Designing a nanobody against a dodecin domain-containing protein

The target was a dodecin domain-containing protein from Euzebyales.

Target sequence: MAVLNSIELQGVSETGWREAANEALSEAGRTLRHIRRMDVLGTSAAVGSDGAVTEYRAQVRLTFEVETAHEREGRAGATPQGRPPRAGR

Starting nanobody, numbered sequentially along the chain: DVQLVESGGGLVQAGGSLRVSCAASGRTSDLLTMGWFRQAPGKEREFVAAINVLLDTTYYADSVKGRFTISRDSAKNTVYLQMNSLKPEDTAVYYCAAARSFNGQGIDDPEEYDYWGQGTQVTVSS

Modelled complex:
């Protein structure tokens, strides 16, 4: 049974809102092992004096599995080499 | 629960192109990561490419960057691998894999994938 937790992040990009959200997801993915959900809570943009967008911002909430001590111990020592593909579940 | 069926494998000459597809069926709404692994005779299974469903962000093994493109058709629950500039060393059985979570640190780890297809053979002749 998975225990879930959430964090909120703001991603930024000069390119677009999708890219801003991806910055947040990529950074969180450096430490969170099993992200289950992303909610885009809002977007905004900085606009320069000439009217051009200078920065896209995305506020996101990421929901992820909290690994328990039991689950961490259950994965110890396993090797992926040579493991045959599994059918279905 | 979830079934993955690959198609599109075959024989192609070096320098050629081929597209393989993976169709997912069953309880697919929870899938967050889909990808491709390959295994050549006498070699270990290796990561090829993956895509996350959250933002369609793509990941590639160094050996295929610039030559292979992974993409997804969300309406059909189908993932594609376009393989260009094929080399004899690309010869392998290509396996589709899928997971119910996204793990960026484990994107190339077969243990992080919950479902696997039966594989499709790609053979690149010189």

All structures and binding outcomes here are computed predictions, and none was measured in an experiment.

The first step, F102L in CDR3, ranked far lower than the starting design. The binder's Phe102 had rested against target Leu25 and Ile35, with a main-chain hydrogen bond to Ile35. With leucine, no reliable binding pose emerged. Both side chains are hydrophobic, so the site probably needed the broad, flat surface of a ring.

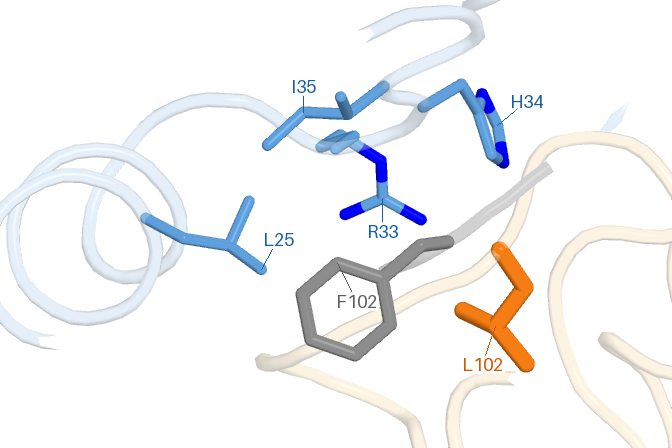
F102L overlaid on the earlier pose near target Leu25 and Ile35, with the old side chain gray, the new one orange and target residues blue. These views use one predicted model apiece and draw its polar contacts as dashes; the text counts only contacts that most of the models share.

Y115N, also in CDR3, left predicted affinity about level and was not kept. The binder's Tyr115 had lain against target Arg89, whereas asparagine made no lasting contact and the pose shifted. That contact with the end of the target chain apparently mattered little.

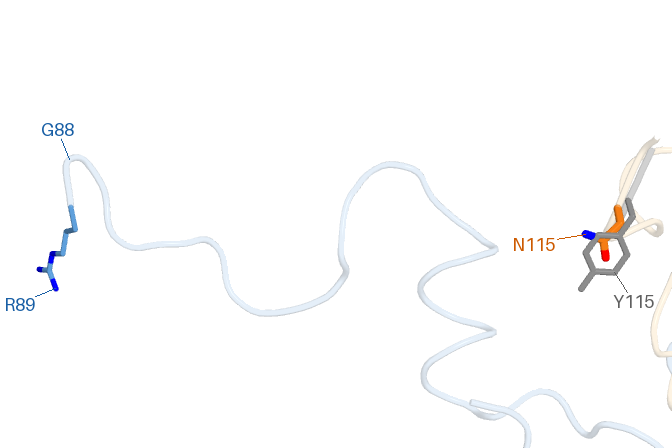
Y115N beside target Gly88 and Arg89.

The next step combined L32I in CDR1 with N103D in CDR3, and it ranked higher. Binder Ile32 touched target Arg36 just as leucine had. Binder Asn103 had hydrogen-bonded to the backbone of target Arg33, while aspartate formed a salt bridge with that arginine and a hydrogen bond to His34. The binder also gained contacts from Leu54 to target Arg37 and from the Phe102 backbone to that of target His34. A negative charge plausibly suited this basic loop, although neither change was tested alone. The double variant became the parent sequence, the base for further changes.

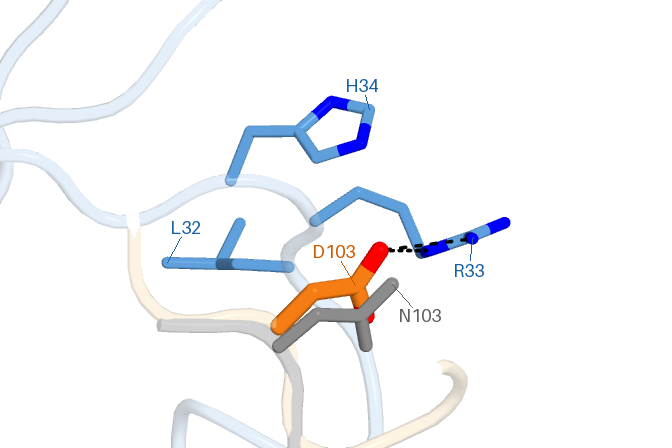
N103D with target Leu32, Arg33 and His34.

With L54F in CDR2, predicted affinity was higher. The binder's Leu54 had touched target Leu25, Arg37 and Met38, and phenylalanine kept these while also reaching Ile35 and Arg36. The pose shifted, and binder Leu55 lost touch with target Leu25. The larger ring seemed to cover more of the surface between the target's helix and strand, where even arginines offer nonpolar stems to lean on. The change was carried forward.

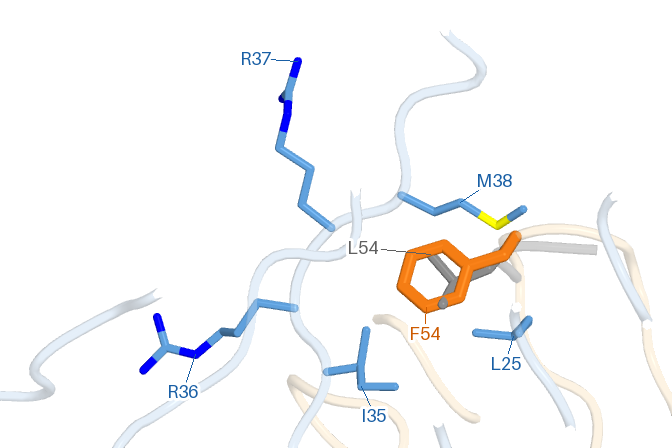
L54F among target Leu25, Ile35, Arg36, Arg37 and Met38.

F102Y ranked alongside the parent sequence, which kept its phenylalanine. Tyrosine preserved the packing against target Leu25 and Ile35 and the main-chain hydrogen bonds to His34 and Ile35. Set beside the leucine result, this suggested that the aromatic ring mattered and a hydroxyl was simply tolerated.

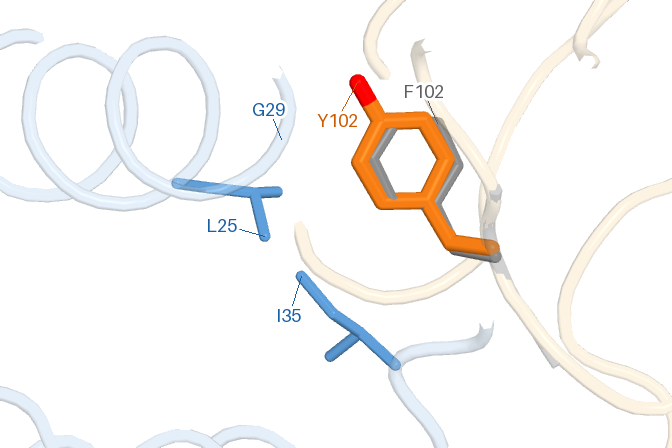
F102Y with target Leu25, Gly29 and Ile35.

F54Y and L55K, made together in CDR2, came out far behind in the prediction. Binder Phe54 had covered the patch around target Leu25 and Met38, while Leu55 had sat against target Ala21, Asn22 and Met38, its backbone hydrogen-bonded to Arg18. The variant could not be placed with confidence. Burying a hydroxyl or a positive charge on this largely nonpolar surface may have been costly, but the step could not separate the two.

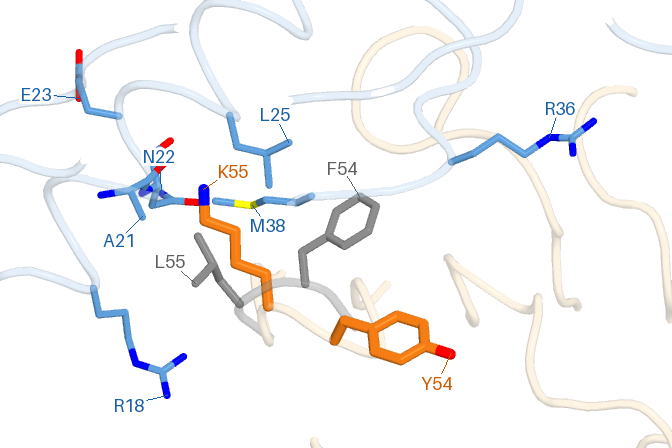
F54Y and L55K overlaid on the parent's pose near target Arg18, Ala21, Asn22, Leu25 and Met38.

N52H in CDR2 ranked far worse than the parent sequence. The binder's Asn52 had only grazed target Leu25, yet histidine left no dependable pose. So faint a contact did not explain the result, though the ring may have crowded the interface or altered the loop's shape.

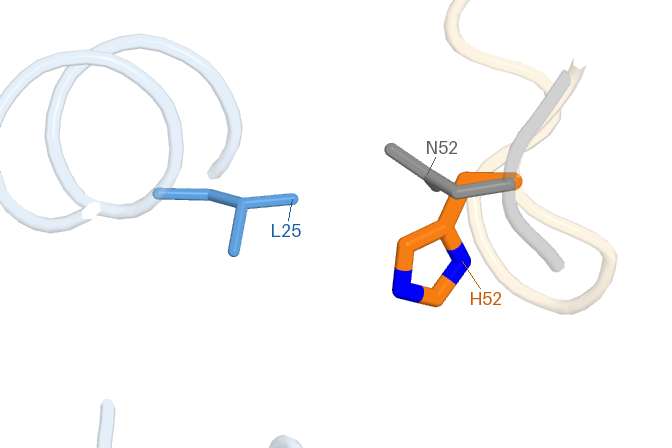
N52H overlaid on the parent's pose beside target Leu25.

G104L in CDR3 was expected to enhance affinity. Binder Gly104 had hardly reached target Gly29, whereas leucine settled against it. A glycine in a helix leaves an open spot that a partner's nonpolar side chain can cover, which probably helped here. As the pose shifted, binder Ser101 met target Arg36 and binder Gln105 hydrogen-bonded to the backbone of target Gly29, although binder Phe102 lost its main-chain bond to target His34. This variant became the parent sequence.

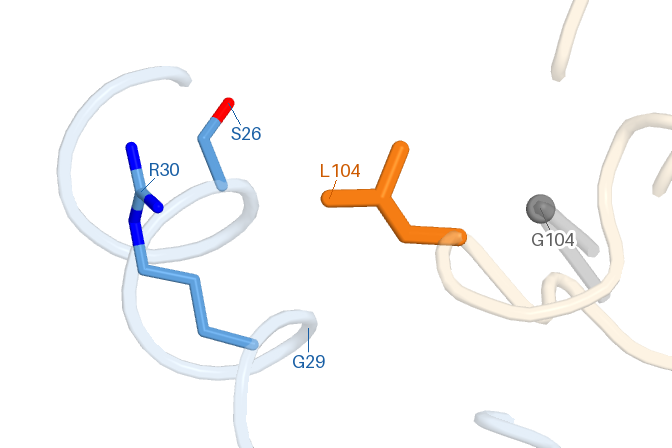
G104L with target Ser26, Gly29 and Arg30.

Y113L in CDR3 made no real difference to the ranking and was set aside. Neither side chain had a persistent contact with the target. The main-chain bond between binder Phe102 and target His34 returned, without evident benefit.

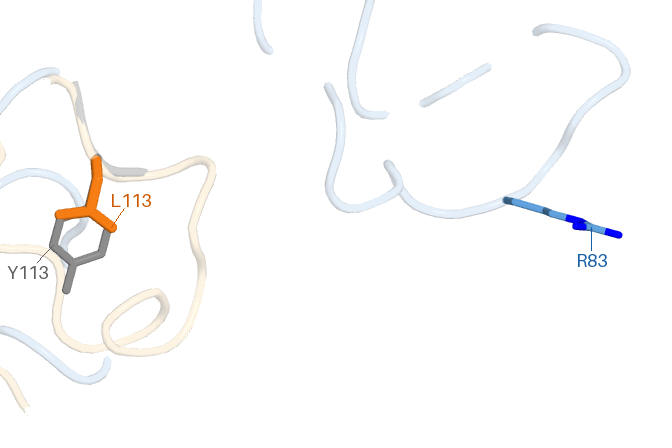
Y113L near target Arg83.

For G106L in CDR3, predicted affinity was far lower. The binder's Gly106 had only brushed target Arg33, and the leucine variant had no trustworthy pose. Glycine fits tight spaces and allows backbone angles that other residues resist, and either property may have been needed here. The same substitution thus had opposite effects at binder positions 104 and 106.

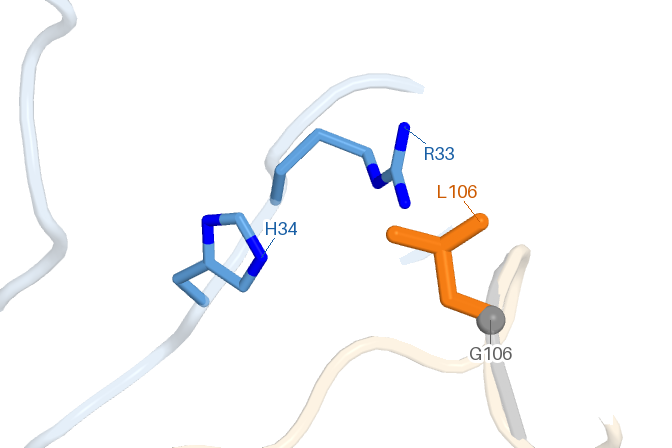
G106L overlaid on the parent's pose near target Arg33 and His34.

P110I in CDR3 ranked about the same as the parent sequence and was not adopted. Neither proline nor isoleucine engaged the target steadily. Elsewhere, binder Asp114 gained a salt bridge to target Arg89, while binder Arg100 came close to the like charge of target Arg86. These effects may have cancelled, or both may have been minor.

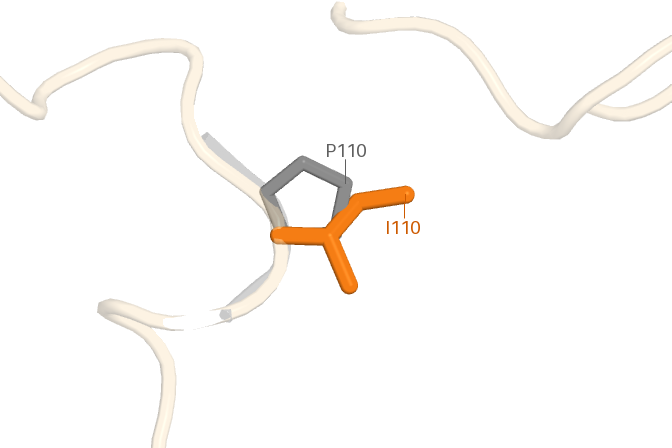
P110I, with the old binder overlaid on the new pose and no target residue close enough to draw.

D103R fell far behind in the prediction. The binder's Asp103 had paired with target Arg33 and hydrogen-bonded to His34, and with arginine no convincing complex formed. Reversing the charge presumably turned attraction into repulsion, and the longer side chain may also have fitted poorly.

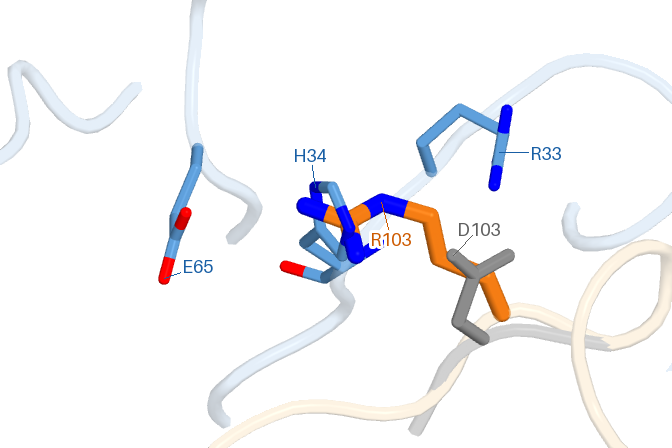
D103R overlaid on the parent's pose near target Arg33, His34 and Glu65.

With Y113R, predicted affinity was essentially unchanged, and the parent sequence stood. Arginine, like tyrosine, found no stable partner on the target. The pose shifted and binder Leu104 reached target Ser26, but position 113 itself appeared to lie outside the interface.

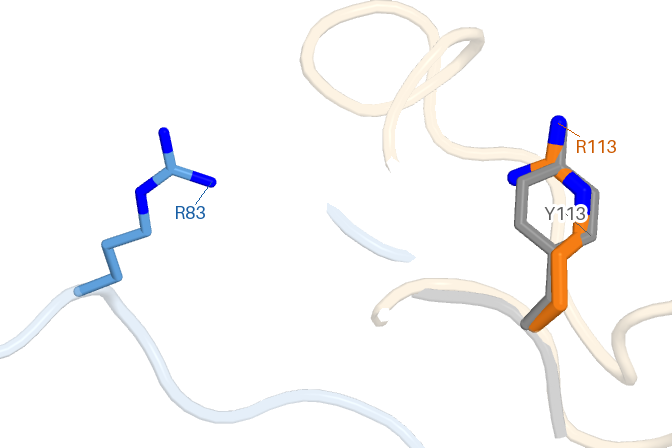
Y113R near target Arg83.

The step pairing S101D with Q105F in CDR3 ranked lower. Binder Asp101 kept serine's contacts with target His34 and Arg36 and added a hydrogen bond to His34, but it sat near the like charge of target Glu65. Binder Phe105 lay against target Arg30, Thr31 and Arg33, giving up glutamine's hydrogen bonds to the backbone of Gly29 and Arg30. Binder Glu112 also lost its hydrogen bond to target His34. The repulsion or the lost bonds could account for the drop, so neither change could be blamed alone.

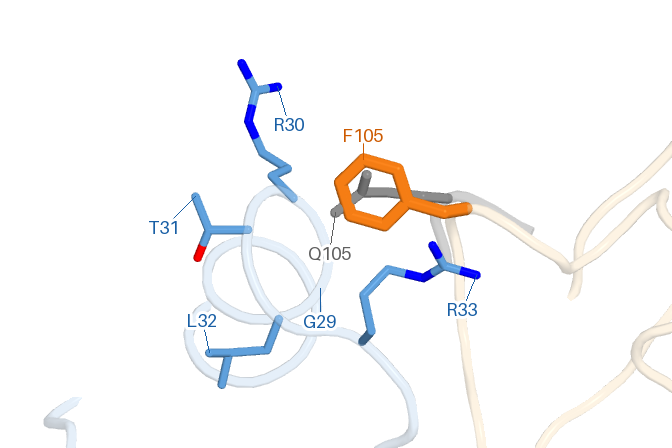
Q105F with target Gly29, Arg30, Thr31 and Arg33.

D103F ranked far below the parent sequence and gave no credible pose. Phenylalanine could supply neither the salt bridge to target Arg33 nor the side-chain hydrogen bond to His34. Since asparagine had been workable and arginine had not, the site seemed to want a short polar side chain, preferably an acidic one.

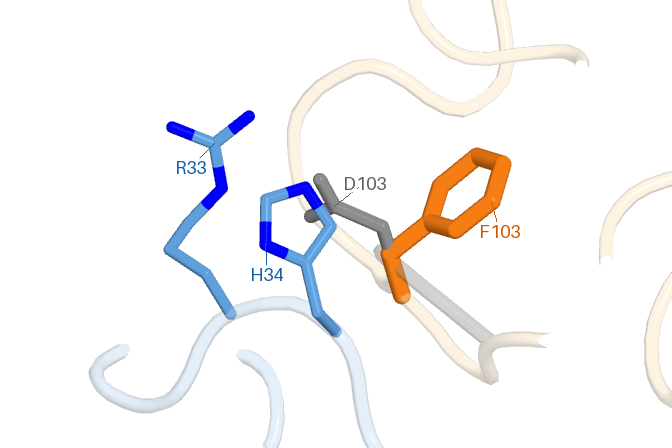
D103F overlaid on the parent's pose near target Arg33 and His34.

T57L in CDR2 was expected to reduce affinity. The binder's Thr57 had both touched and hydrogen-bonded to target Asn22. Leucine lay against Asn22 and reached Leu25, but could not make that bond. Binder Phe102 regained contact with target Ile35, while binder Gln105 lost its bond to the backbone of target Gly29. The added nonpolar contact apparently did not repay the lost hydrogen bonds.

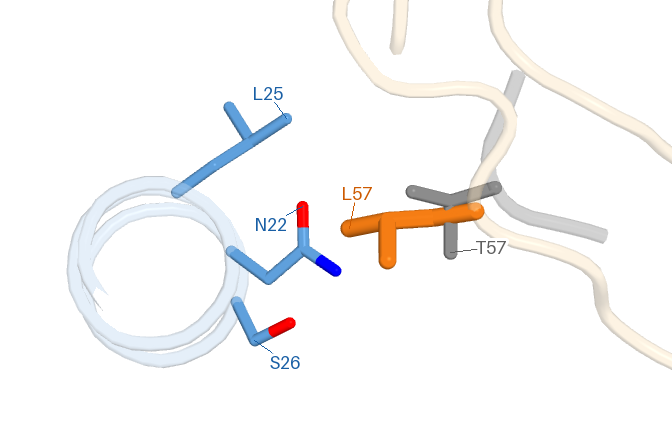
T57L with target Asn22, Leu25 and Ser26.

Y113F came out even with the parent sequence and was not retained. Removing the hydroxyl left the position without any steady target contact, as before. Aromatic, aliphatic and charged side chains had all ranked alike there.

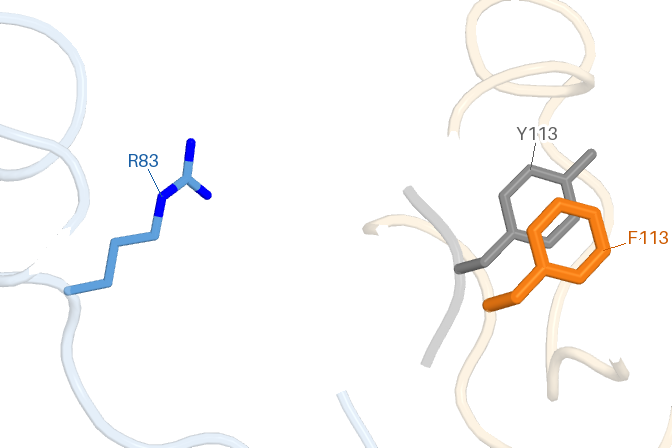
Y113F near target Arg83.

Predicted affinity was far lower with L55R, for which no confident placement was found. The change put a positive charge where the binder's Leu55 had nestled against target Ala21, Asn22 and Met38, close to Arg18. Burial of that charge and repulsion from the target's arginine were both plausible causes. The result also suggested that lysine alone could have explained the earlier drop with F54Y and L55K.

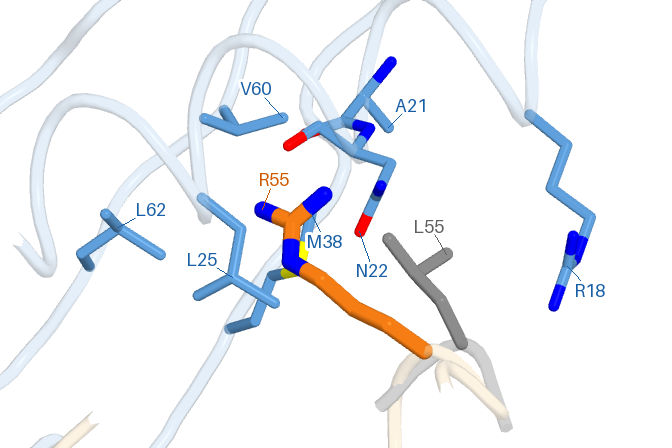
L55R overlaid on the parent's pose near target Arg18, Ala21, Asn22, Leu25 and Met38.

The best design overall was the parent sequence established by G104L, carrying L32I, L54F, N103D and G104L. It ranked far higher than the starting nanobody, and its interface was predicted with confidence.

Final sequence: DVQLVESGGGLVQAGGSLRVSCAASGRTSDLITMGWFRQAPGKEREFVAAINVFLDTTYYADSVKGRFTISRDSAKNTVYLQMNSLKPEDTAVYYCAAARSFDLQGIDDPEEYDYWGQGTQVTVSS

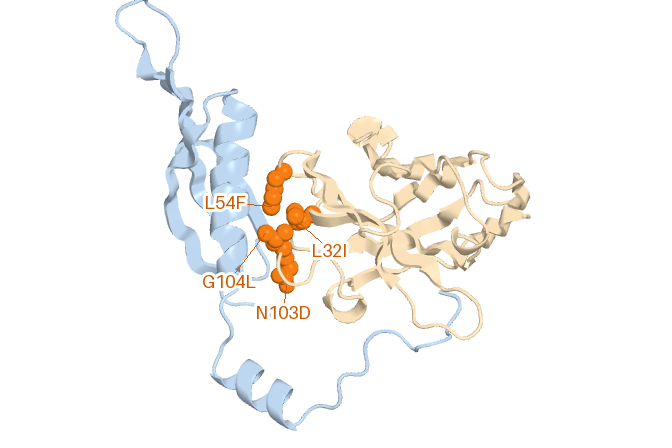
The final complex, with the target pale blue, the binder pale orange and side chains that differ from the start as orange spheres.

The predictions favored a binder that covered the target's nonpolar surface around Ala21, Leu25, Gly29, Ile35 and Met38. On the binder, that meant phenylalanine at 54, leucine at 55 and 104, and an aromatic ring at 102. Around this patch they favored polar partners: binder Thr57 for target Asn22, binder Gln105 for the backbone of target Gly29 and Arg30, and binder Asp103, supported by Glu112, for target Arg33 and His34.

They disfavored positive charge at binder positions 55 and 103, a bulky ring at 103, leucine at 57, 102 or 106, histidine at 52, and the pairing of Asp101 with Phe105. Binder positions 110, 113 and 115 tolerated the changes tried but offered no predicted gain in affinity.